# Designing a Minibinder for a Stress-Response A/B Barrel Protein

The target is a stress-response A/B barrel domain-containing protein from Rhodobacterales. Its binding site consists mostly of β-strands and neighbouring loops, with both hydrophobic and charged side chains.

Target sequence: MIRHIAFFSAIDPNDLDEIEAGLWILKDNPHALRFSVARNLAVDEIPGPHPDFVVMADIKDTAALAAYKAHPLYAESIRRVRPLRDIRVAADLMVEDPS

Starting binder, 86 residues: QTFTSEELIEFALDVMEEVRERLASGDLSPEEVREYKKRYFAALLLQLFALAMSGDADALDAVQADAGFLPGLSGRARIVSITVDD

Structure prediction before any mutation:
């Protein structure tokens, strides 16, 4: 199983709701076996330029990951989010069944 | 050349501290600020992966709680790719 994790920051904090909505459309991507978006709670004790959102998607394998990224919903999420987000950093991890 | 999970965590923490110090010093252009934020995000991801690889679930949960994000990142993992986008 592949876990796709992405961090996002917003250019303008007034756009946080729009960014979150644009990320959530990916829940309907058929290649995302599990999908979540979480907003930073801003309860950090450690100061720093923390990201505003994390996106997590569980995907079957590398072929499904390619299909996830090629899906129209992925392009539509990018179209909605990219003008409003500042930084995106992503990682793909090969994980054994976690539970 | 290989690194232990502890060495990767220390490297990630050093990068994050450097970024905080550079951002706090002021006089950075908006482009420079953005480059340091990218380094911070990549270092945070590296820290989370090194903790997951170490099997220290309590330390992983603490970092995830401090970052406010990642409930349920558990089990064994290896990195397939990292992407940093403008």
């Amino acid at each position: 199983m592949i876990r796709h994790i992405a961090f996002f920051s917003a250019i303008d904090p007034n756009d946080l709701d729009e960014i979150e909505a644009g990320l959530w459309i990916l829940k309907d991507n058929p290649h995302a076996l599990r999908f979540s978006v979480a907003r930073n709670l801003a309860v950090d004790e450690i100061p720093g330029p923390h990201p505003d959102f994390v996106v997590m998607a569980d995907i079957k394998d590398t072929a499904a990951l390619a299909a996830y990224k090629a899906h129209p919903l992925y392009a539509e999420s990018i179209r909605r989010v990219r003008p409003l987000r500042d930084i995106r950093v992503a990682a793909d991890l090969m994980v054994e069944d976690p539970s | 050349q290989t690194f232990t999970s502890e060495e990767l965590i220390e490297f990630a923490l050093d990068v994050m501290e450097e970024v905080r110090e550079r951002l706090a010093s002021g006089d950075l252009s908006p482009e420079e600020v953005r480059e340091y934020k990218k380094r911070y995000f990549a270092a945070l991801l590296l820290q989370l992966f090194a903790l997951a690889m170490s099997g220290d679930a309590d330390a992983l949960d603490a970092v995830q709680a401090d970052a406010g994000f990642l409930p349920g990142l558990s089990g064994r993992a290896r990195i397939v790719s990292i992407t940093v986008d403008d």

All structures and binding outcomes described here are computed predictions, not measurements. Each design is made from, and compared with, the parent sequence, meaning the best binder so far. Residues belong to the binder unless marked as the target's.

1. With F41Y in helix 2 and A67L in helix 3, the binder is predicted to bind the target better. The starting binder cannot be placed reliably, but Y41 now nestles among target F7, S9, H50, P51, I87 and V89, while L67 meets target P51. Tyrosine plausibly suits this mixed polar and nonpolar pocket, and leucine adds hydrophobic surface, though their effects cannot be separated. Both swaps are kept.

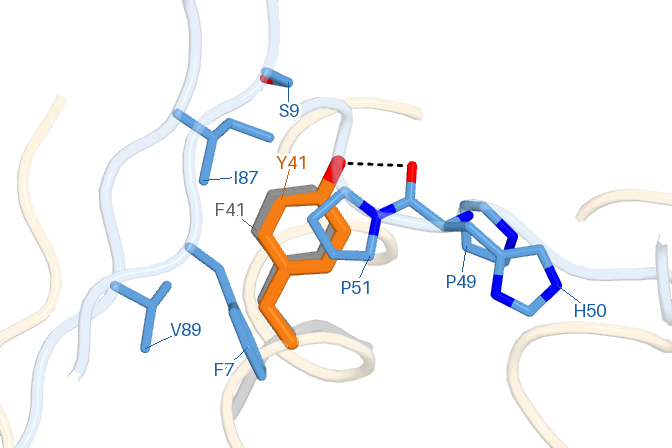
F41Y, with the old side chain gray, the new one orange, and target F7, S9, P49, H50, P51, I87 and V89 blue. These views use one predicted model apiece and draw its polar contacts as dashes; the description keeps to bonds found in a majority of the models.

2. Think of I82D and T83Y, in the binder's strand, as about neutral for predicted binding. Position 82 loses its light touch on target V89, A90 and A91, and position 83 its backbone hydrogen bond to target A90. Other contacts go too, but F69 settles against target R39, N40 and P51, which may compensate. The parent sequence stays.

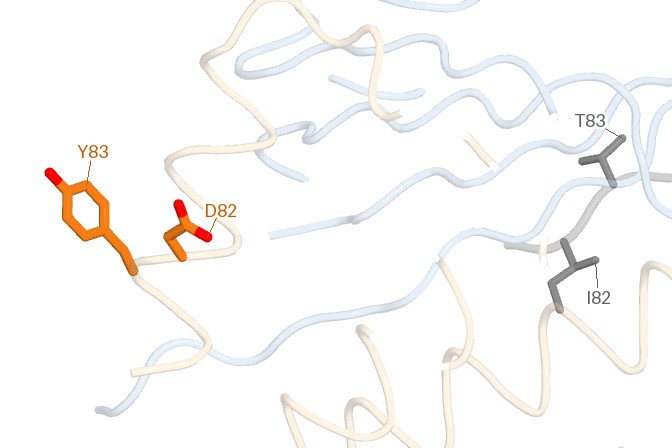
T83Y and I82D, with the old binder overlaid on the new pose and no target residue near enough to draw.

3. With L48I and A52Q in helix 2 and I79L in the strand, modelled binding is enhanced. I48 grazes target I5 as well as F7, and Q52 just reaches target R3, L93 and V95, where alanine made no lasting contact. Position 79 stays against target L93. Elsewhere, L45 takes over from F49 at target A91, and the S74 backbone bonds to target R3, so the benefit may be partly indirect. All three swaps carry forward.

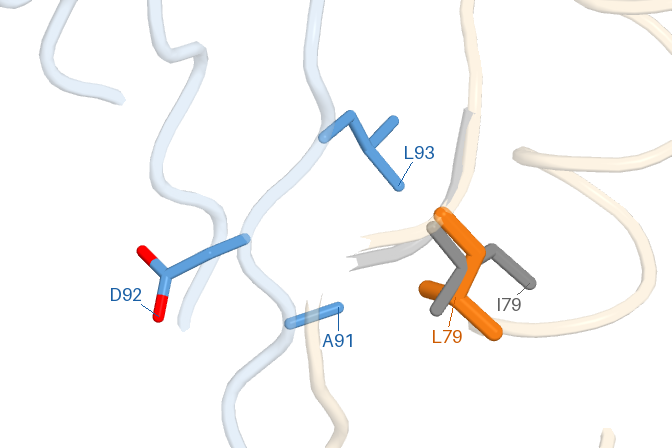
I79L beside target A91, D92 and L93.

4. The predicted affinity of the Y41W and I82W design sinks below that of the parent sequence. W41 keeps the tyrosine's neighbours, adding target F8 and a hydrogen bond to the backbone of target P49. Position 82 still rests on target A91, but L45 loses that residue. The larger rings may disturb nearby packing, and neither is kept.

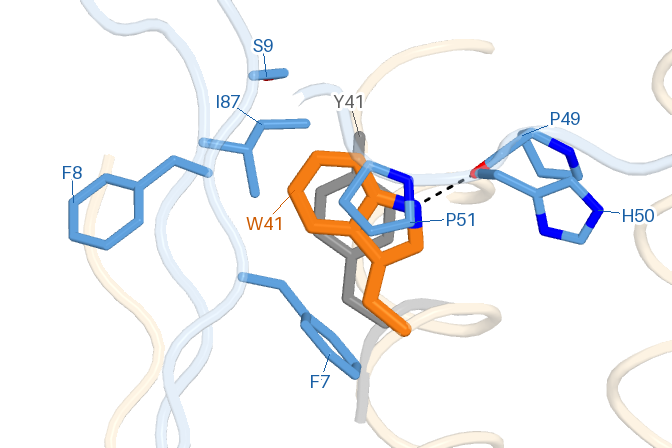
Y41W among target F7, F8, S9, P49, H50, P51 and I87.

5. With R34Y, I48K and D66A in place, the binder is expected to bind far worse. It no longer docks convincingly. In the parent sequence, R34 forms a salt bridge with target D86, I48 lies near target I5 and F7, and D66 in helix 3 meets target E45 and I46. Losing an ion pair or putting a charge beside hydrophobic residues could each be costly. The swaps are dropped.

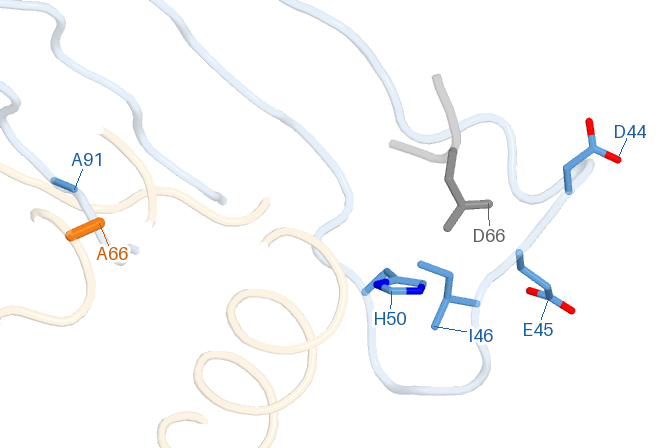
D66A overlaid on the earlier pose, with target D44, E45, I46, H50 and A91.

6. The loop swap P71E is a downgrade to predicted binding. Proline has no lasting target contact here, and glutamate only brushes target R34, without forming a salt bridge. The contacts do not explain the decline, though proline's rigidity may help shape the loop. P71 stays.

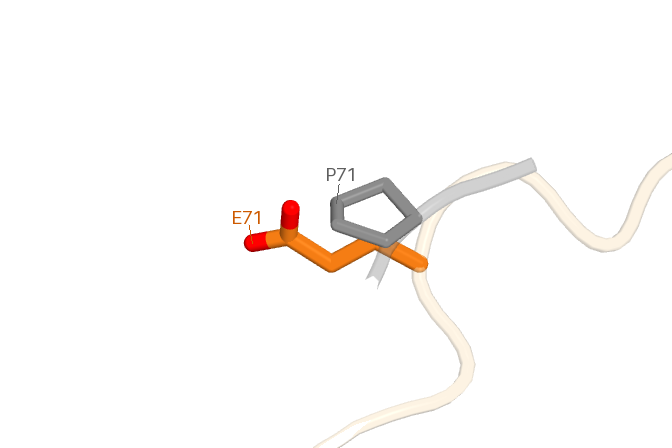
P71E, with no target residue within drawing range.

7. With Y40V in helix 2 and L73Y in the loop, computed binding is reduced. Y40 spans target G48, P49 and H50, whereas the smaller valine reaches only P49, and R20 also slips off target P47 and G48. Y73 retains target R3 and M56 and adds a hydrogen bond to target R34. Thinner coverage of the target loop may outweigh that bond. Both swaps are discarded.

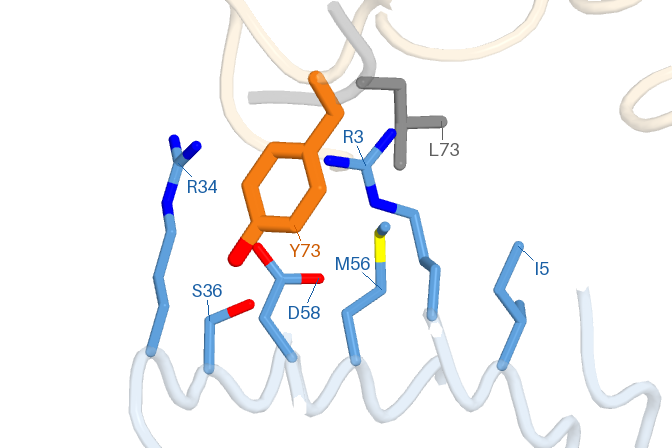
L73Y near target R3, I5, R34, S36, M56 and D58.

8. The R20K and I48K design falls far below the parent sequence in predicted affinity. No reliable bound arrangement emerges. R20, in helix 1, normally lies along target P47 and G48 and bonds to the backbone of the former. I48K also appears in design 5, which casts suspicion on a charge beside target I5 and F7, although neither design isolates it. The parent sequence stands.

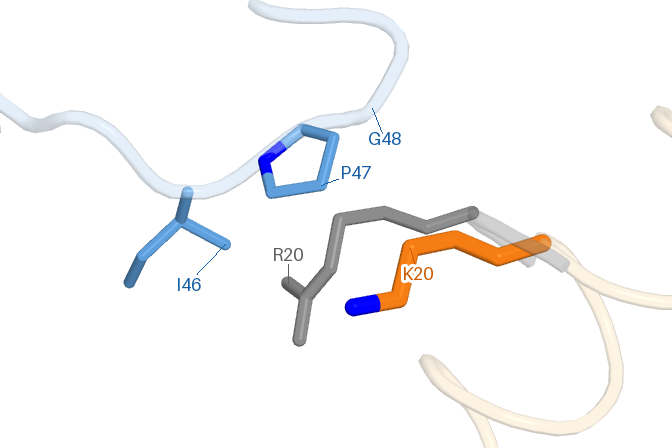
R20K beside target I46, P47 and G48.

9. With L67I, V80R and I82G, the binder is predicted to bind worse. Its pose shifts and all three positions disengage: 67 from target F7, 80 from target D92, L93 and M94, and 82 from target A91. Backbone hydrogen bonds to target D92 and E96 also vanish. Glycine is a poor strand former and may loosen the pairing, but any of the swaps could contribute. None is retained.

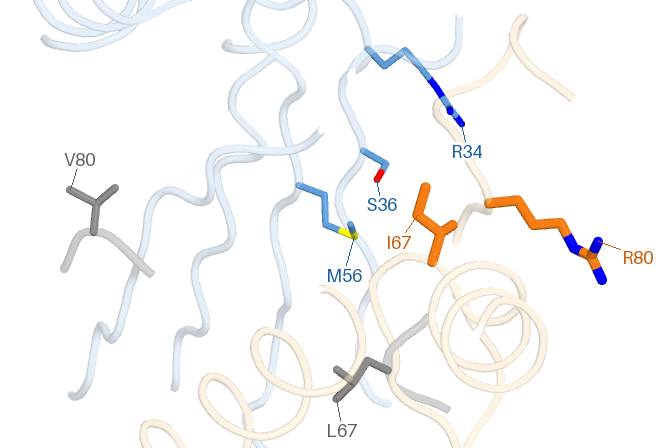
L67I and V80R, with the old binder overlaid on the new pose and target R34, S36 and M56 drawn.

10. Think of K37D in helix 2 and L73F in the loop as a downgrade to modelled binding. Position 37 still meets target P49 and I87, and position 73 still meets target R3 and M56, so the contacts offer no explanation. The charge reversal or the stiffer aromatic side chain might be responsible. Neither swap is kept.

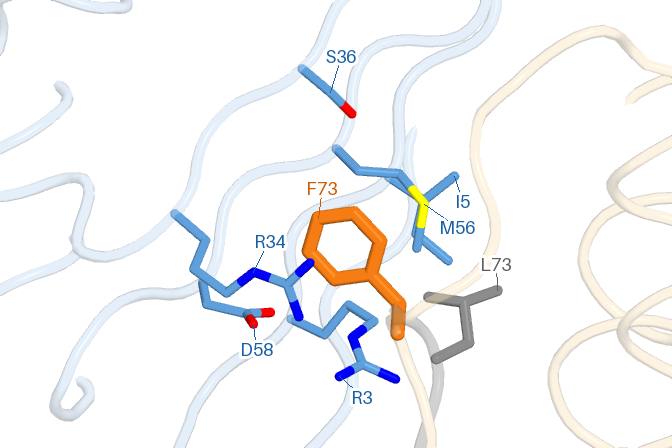
L73F near target R3, I5, R34, S36, M56 and D58.

11. With K38I and F49Y applied to helix 2, predicted binding is enhanced. Their partners remain target I87 and L93, respectively, while P71 gains contact with target V54. Isoleucine is plausibly a better neighbour than lysine for nonpolar target I87, but the contacts do not reveal which swap helps. Both enter the parent sequence.

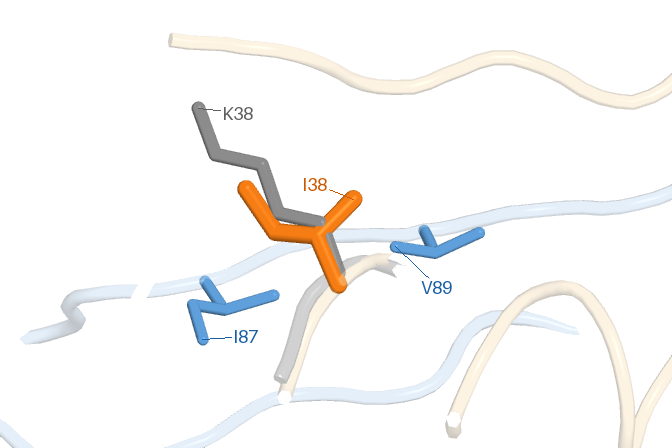
K38I beside target I87 and V89.

12. The F69L design's predicted affinity rises far above that of the parent sequence. In the binder's loop, F69 lies against target N40, D44, H50, P51 and V54, whereas L69 occupies the wholly hydrophobic patch of target I5, V54 and M56. I48 now presses on target I5, Q52 rests on target V95, and Q64 hydrogen-bonds to target R3, although bonds to target P47 and H50 are lost. The smaller side chain seems to let the binder seat more snugly on the sheet. F69L is kept.

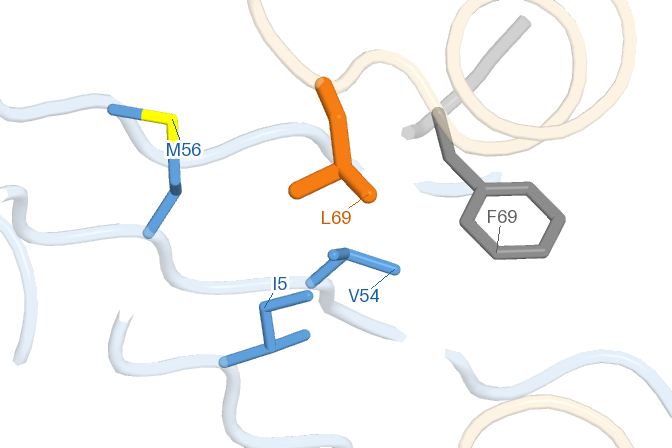
F69L with target I5, V54 and M56, the old binder overlaid on the new pose.

13. With I48W in helix 2 and V84I in the strand, the binder is expected to bind far worse. Position 84 stays on target V89, while W48 extends beyond target I5 to R3 and L93. Q64 and the L70 backbone lose their hydrogen bonds to target R3, and Q52 leaves target V95. Crowding by tryptophan is a reasonable, unproven explanation. Both swaps are dropped.

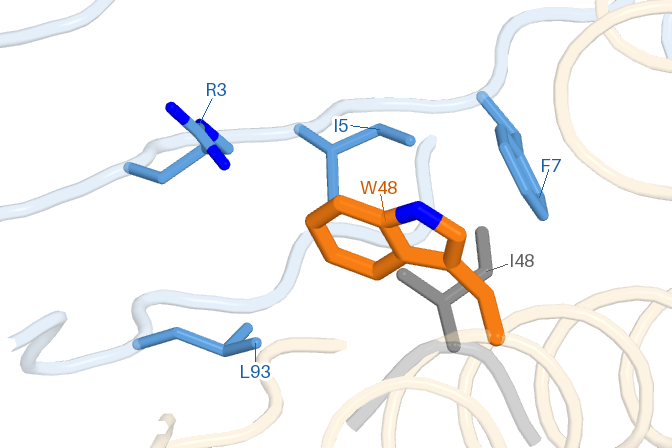
I48W among target R3, I5, F7 and L93.

14. The strand swaps L79N, S81D and I82M amount to a downgrade in predicted binding. Backbone bonds to target M94 and D92 survive, and M82 sits more firmly on target A91. However, N79 gives up leucine's packing against target M94, and D81 brings a negative charge close to target D92. Repulsion and lost packing may both matter, as may the broken bond between Q64 and target R3. The parent sequence is unchanged.

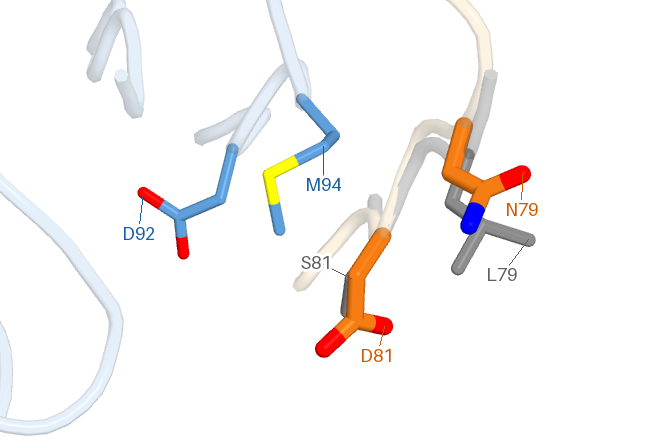
L79N and S81D opposite target D92 and M94.

15. With Y41G and Q52K applied to helix 2, computed binding is greatly reduced. The binder finds no dependable position. Glycine removes the ring that contacts target F7, H50, P51, I87 and V89, and it tends to destabilise helices. Lysine adds a positive charge where Q52 meets target V95, near target R3. Either could do harm, and neither is kept.

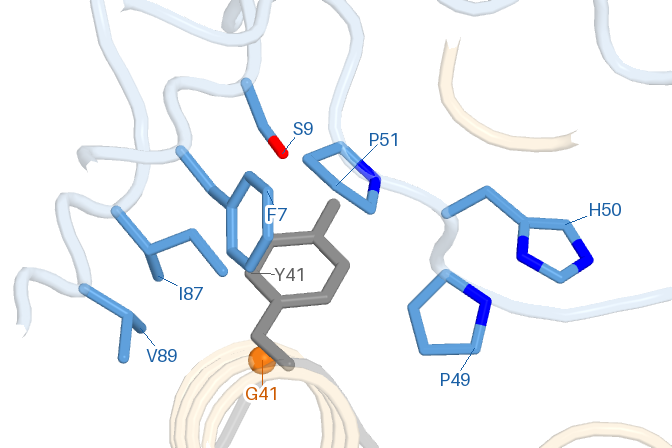
Y41G with target F7, S9, P49, H50, P51, I87 and V89.

16. The predicted affinity of the Y41H and S74Y design sinks far below that of the parent sequence. H41 keeps most of the pocket and bonds to the backbone of target P49, but loses target H50. In the loop, position 74 trades target P98 for glancing contact with target R3 and V95. I48 and L69 both leave target I5, and Q64 releases target R3, suggesting poorer seating overall. The swaps are discarded.

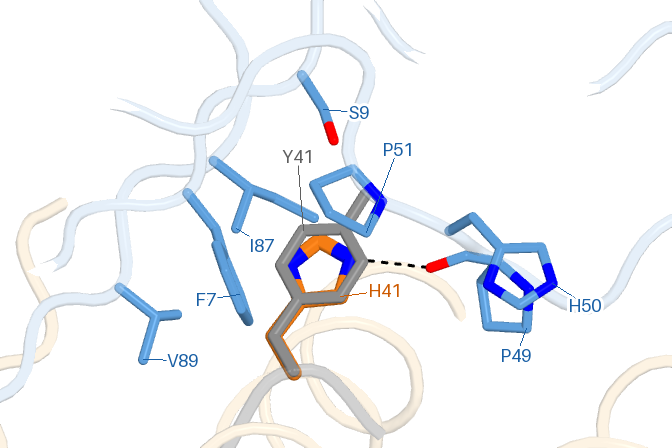
Y41H with target F7, S9, P49, H50, P51, I87 and V89.

17. With Q64D in helix 3, the binder is predicted to bind far worse. Glutamine hydrogen-bonds to target R3, whereas aspartate makes no lasting contact despite its complementary charge. I48, Q52 and L67 also lose their hold on target I5, V95 and V54, respectively. Aspartate is one carbon shorter, so reach and geometry probably matter more here than charge. Q64 stays.

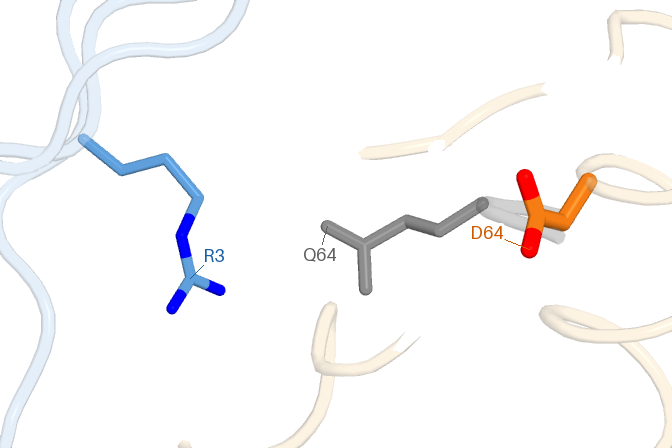
Q64D beside target R3.

18. Think of R76N, in the strand, as a downgrade to modelled binding. The backbone bond to target E96 persists, but R78 loses its salt bridge to that residue and L73 leaves target D58. New contacts from L79 and V80 to target L93 and D92 apparently do not compensate. Arginine may help indirectly by positioning its neighbours, and it is retained.

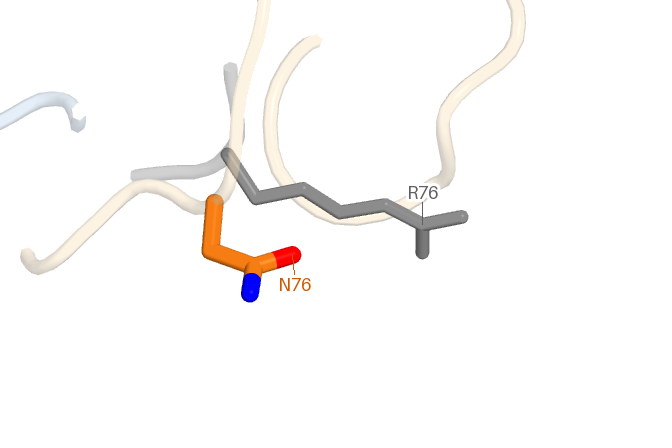
R76N, with no target residue near enough to draw.

19. With I38F in helix 2 and L67E in helix 3, predicted binding is greatly reduced. No trustworthy complex forms in the model. L67 normally touches target F7 and V54, where a carboxylate would probably be costly to bury, and phenylalanine may fit against target I87 less well than isoleucine does. Their effects are not separated, and both swaps are dropped.

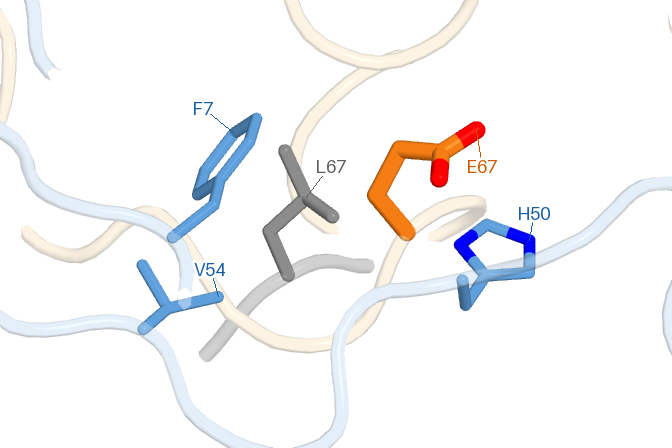
L67E overlaid on the earlier pose, with target F7, H50 and V54.

The best binder overall is design 12, which carries K38I, F41Y, L48I, F49Y, A52Q, A67L, F69L and I79L. It is predicted to bind far better than the starting binder, through a confidently modelled interface.

Final sequence: QTFTSEELIEFALDVMEEVRERLASGDLSPEEVREYKIRYYAALLLQIYALQMSGDADALDAVQADLGLLPGLSGRARLVSITVDD

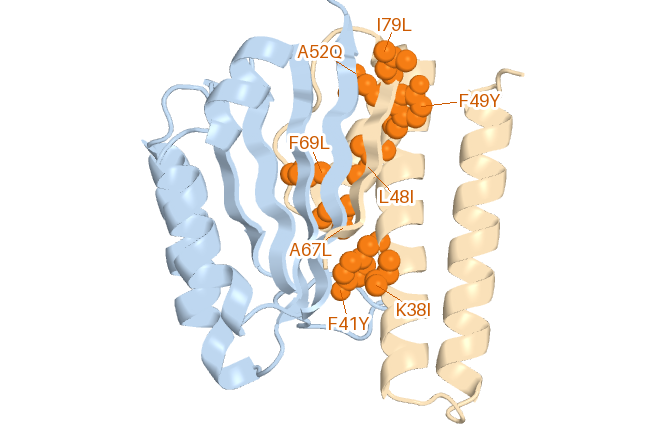
The final complex, with the target pale blue, the binder pale orange, and side chains that differ from the start as orange spheres.

The predictions favor a binder that covers the target's hydrophobic sheet with medium-sized aliphatic side chains: L44, L45, I48, L67 and L69 over target I5, F7, V54 and M56. Leucine at 69 has the clearest support, because its swap is made alone. Tyrosine appears to suit position 41, between target F7, H50, P51, I87 and V89, with I38 on target I87 and Y40 along the neighbouring target loop.

Around this core, the predictions favor glutamine at 64 to reach target R3, proline at 71 and arginine at 76. The binder's strand pairs backbone to backbone with target R88 through E96, and R34, R78 and D85 form salt bridges with target D86, E96 and R88, respectively.

Features to avoid, with the caution that each is seen only alongside other swaps, are charge at 48 or 67, aromatic bulk at 48 or 73, glycine, histidine or tryptophan at 41, and an acidic residue at 81 facing target D92. An added local contact is seldom favored when it comes with a loss of the surrounding packing.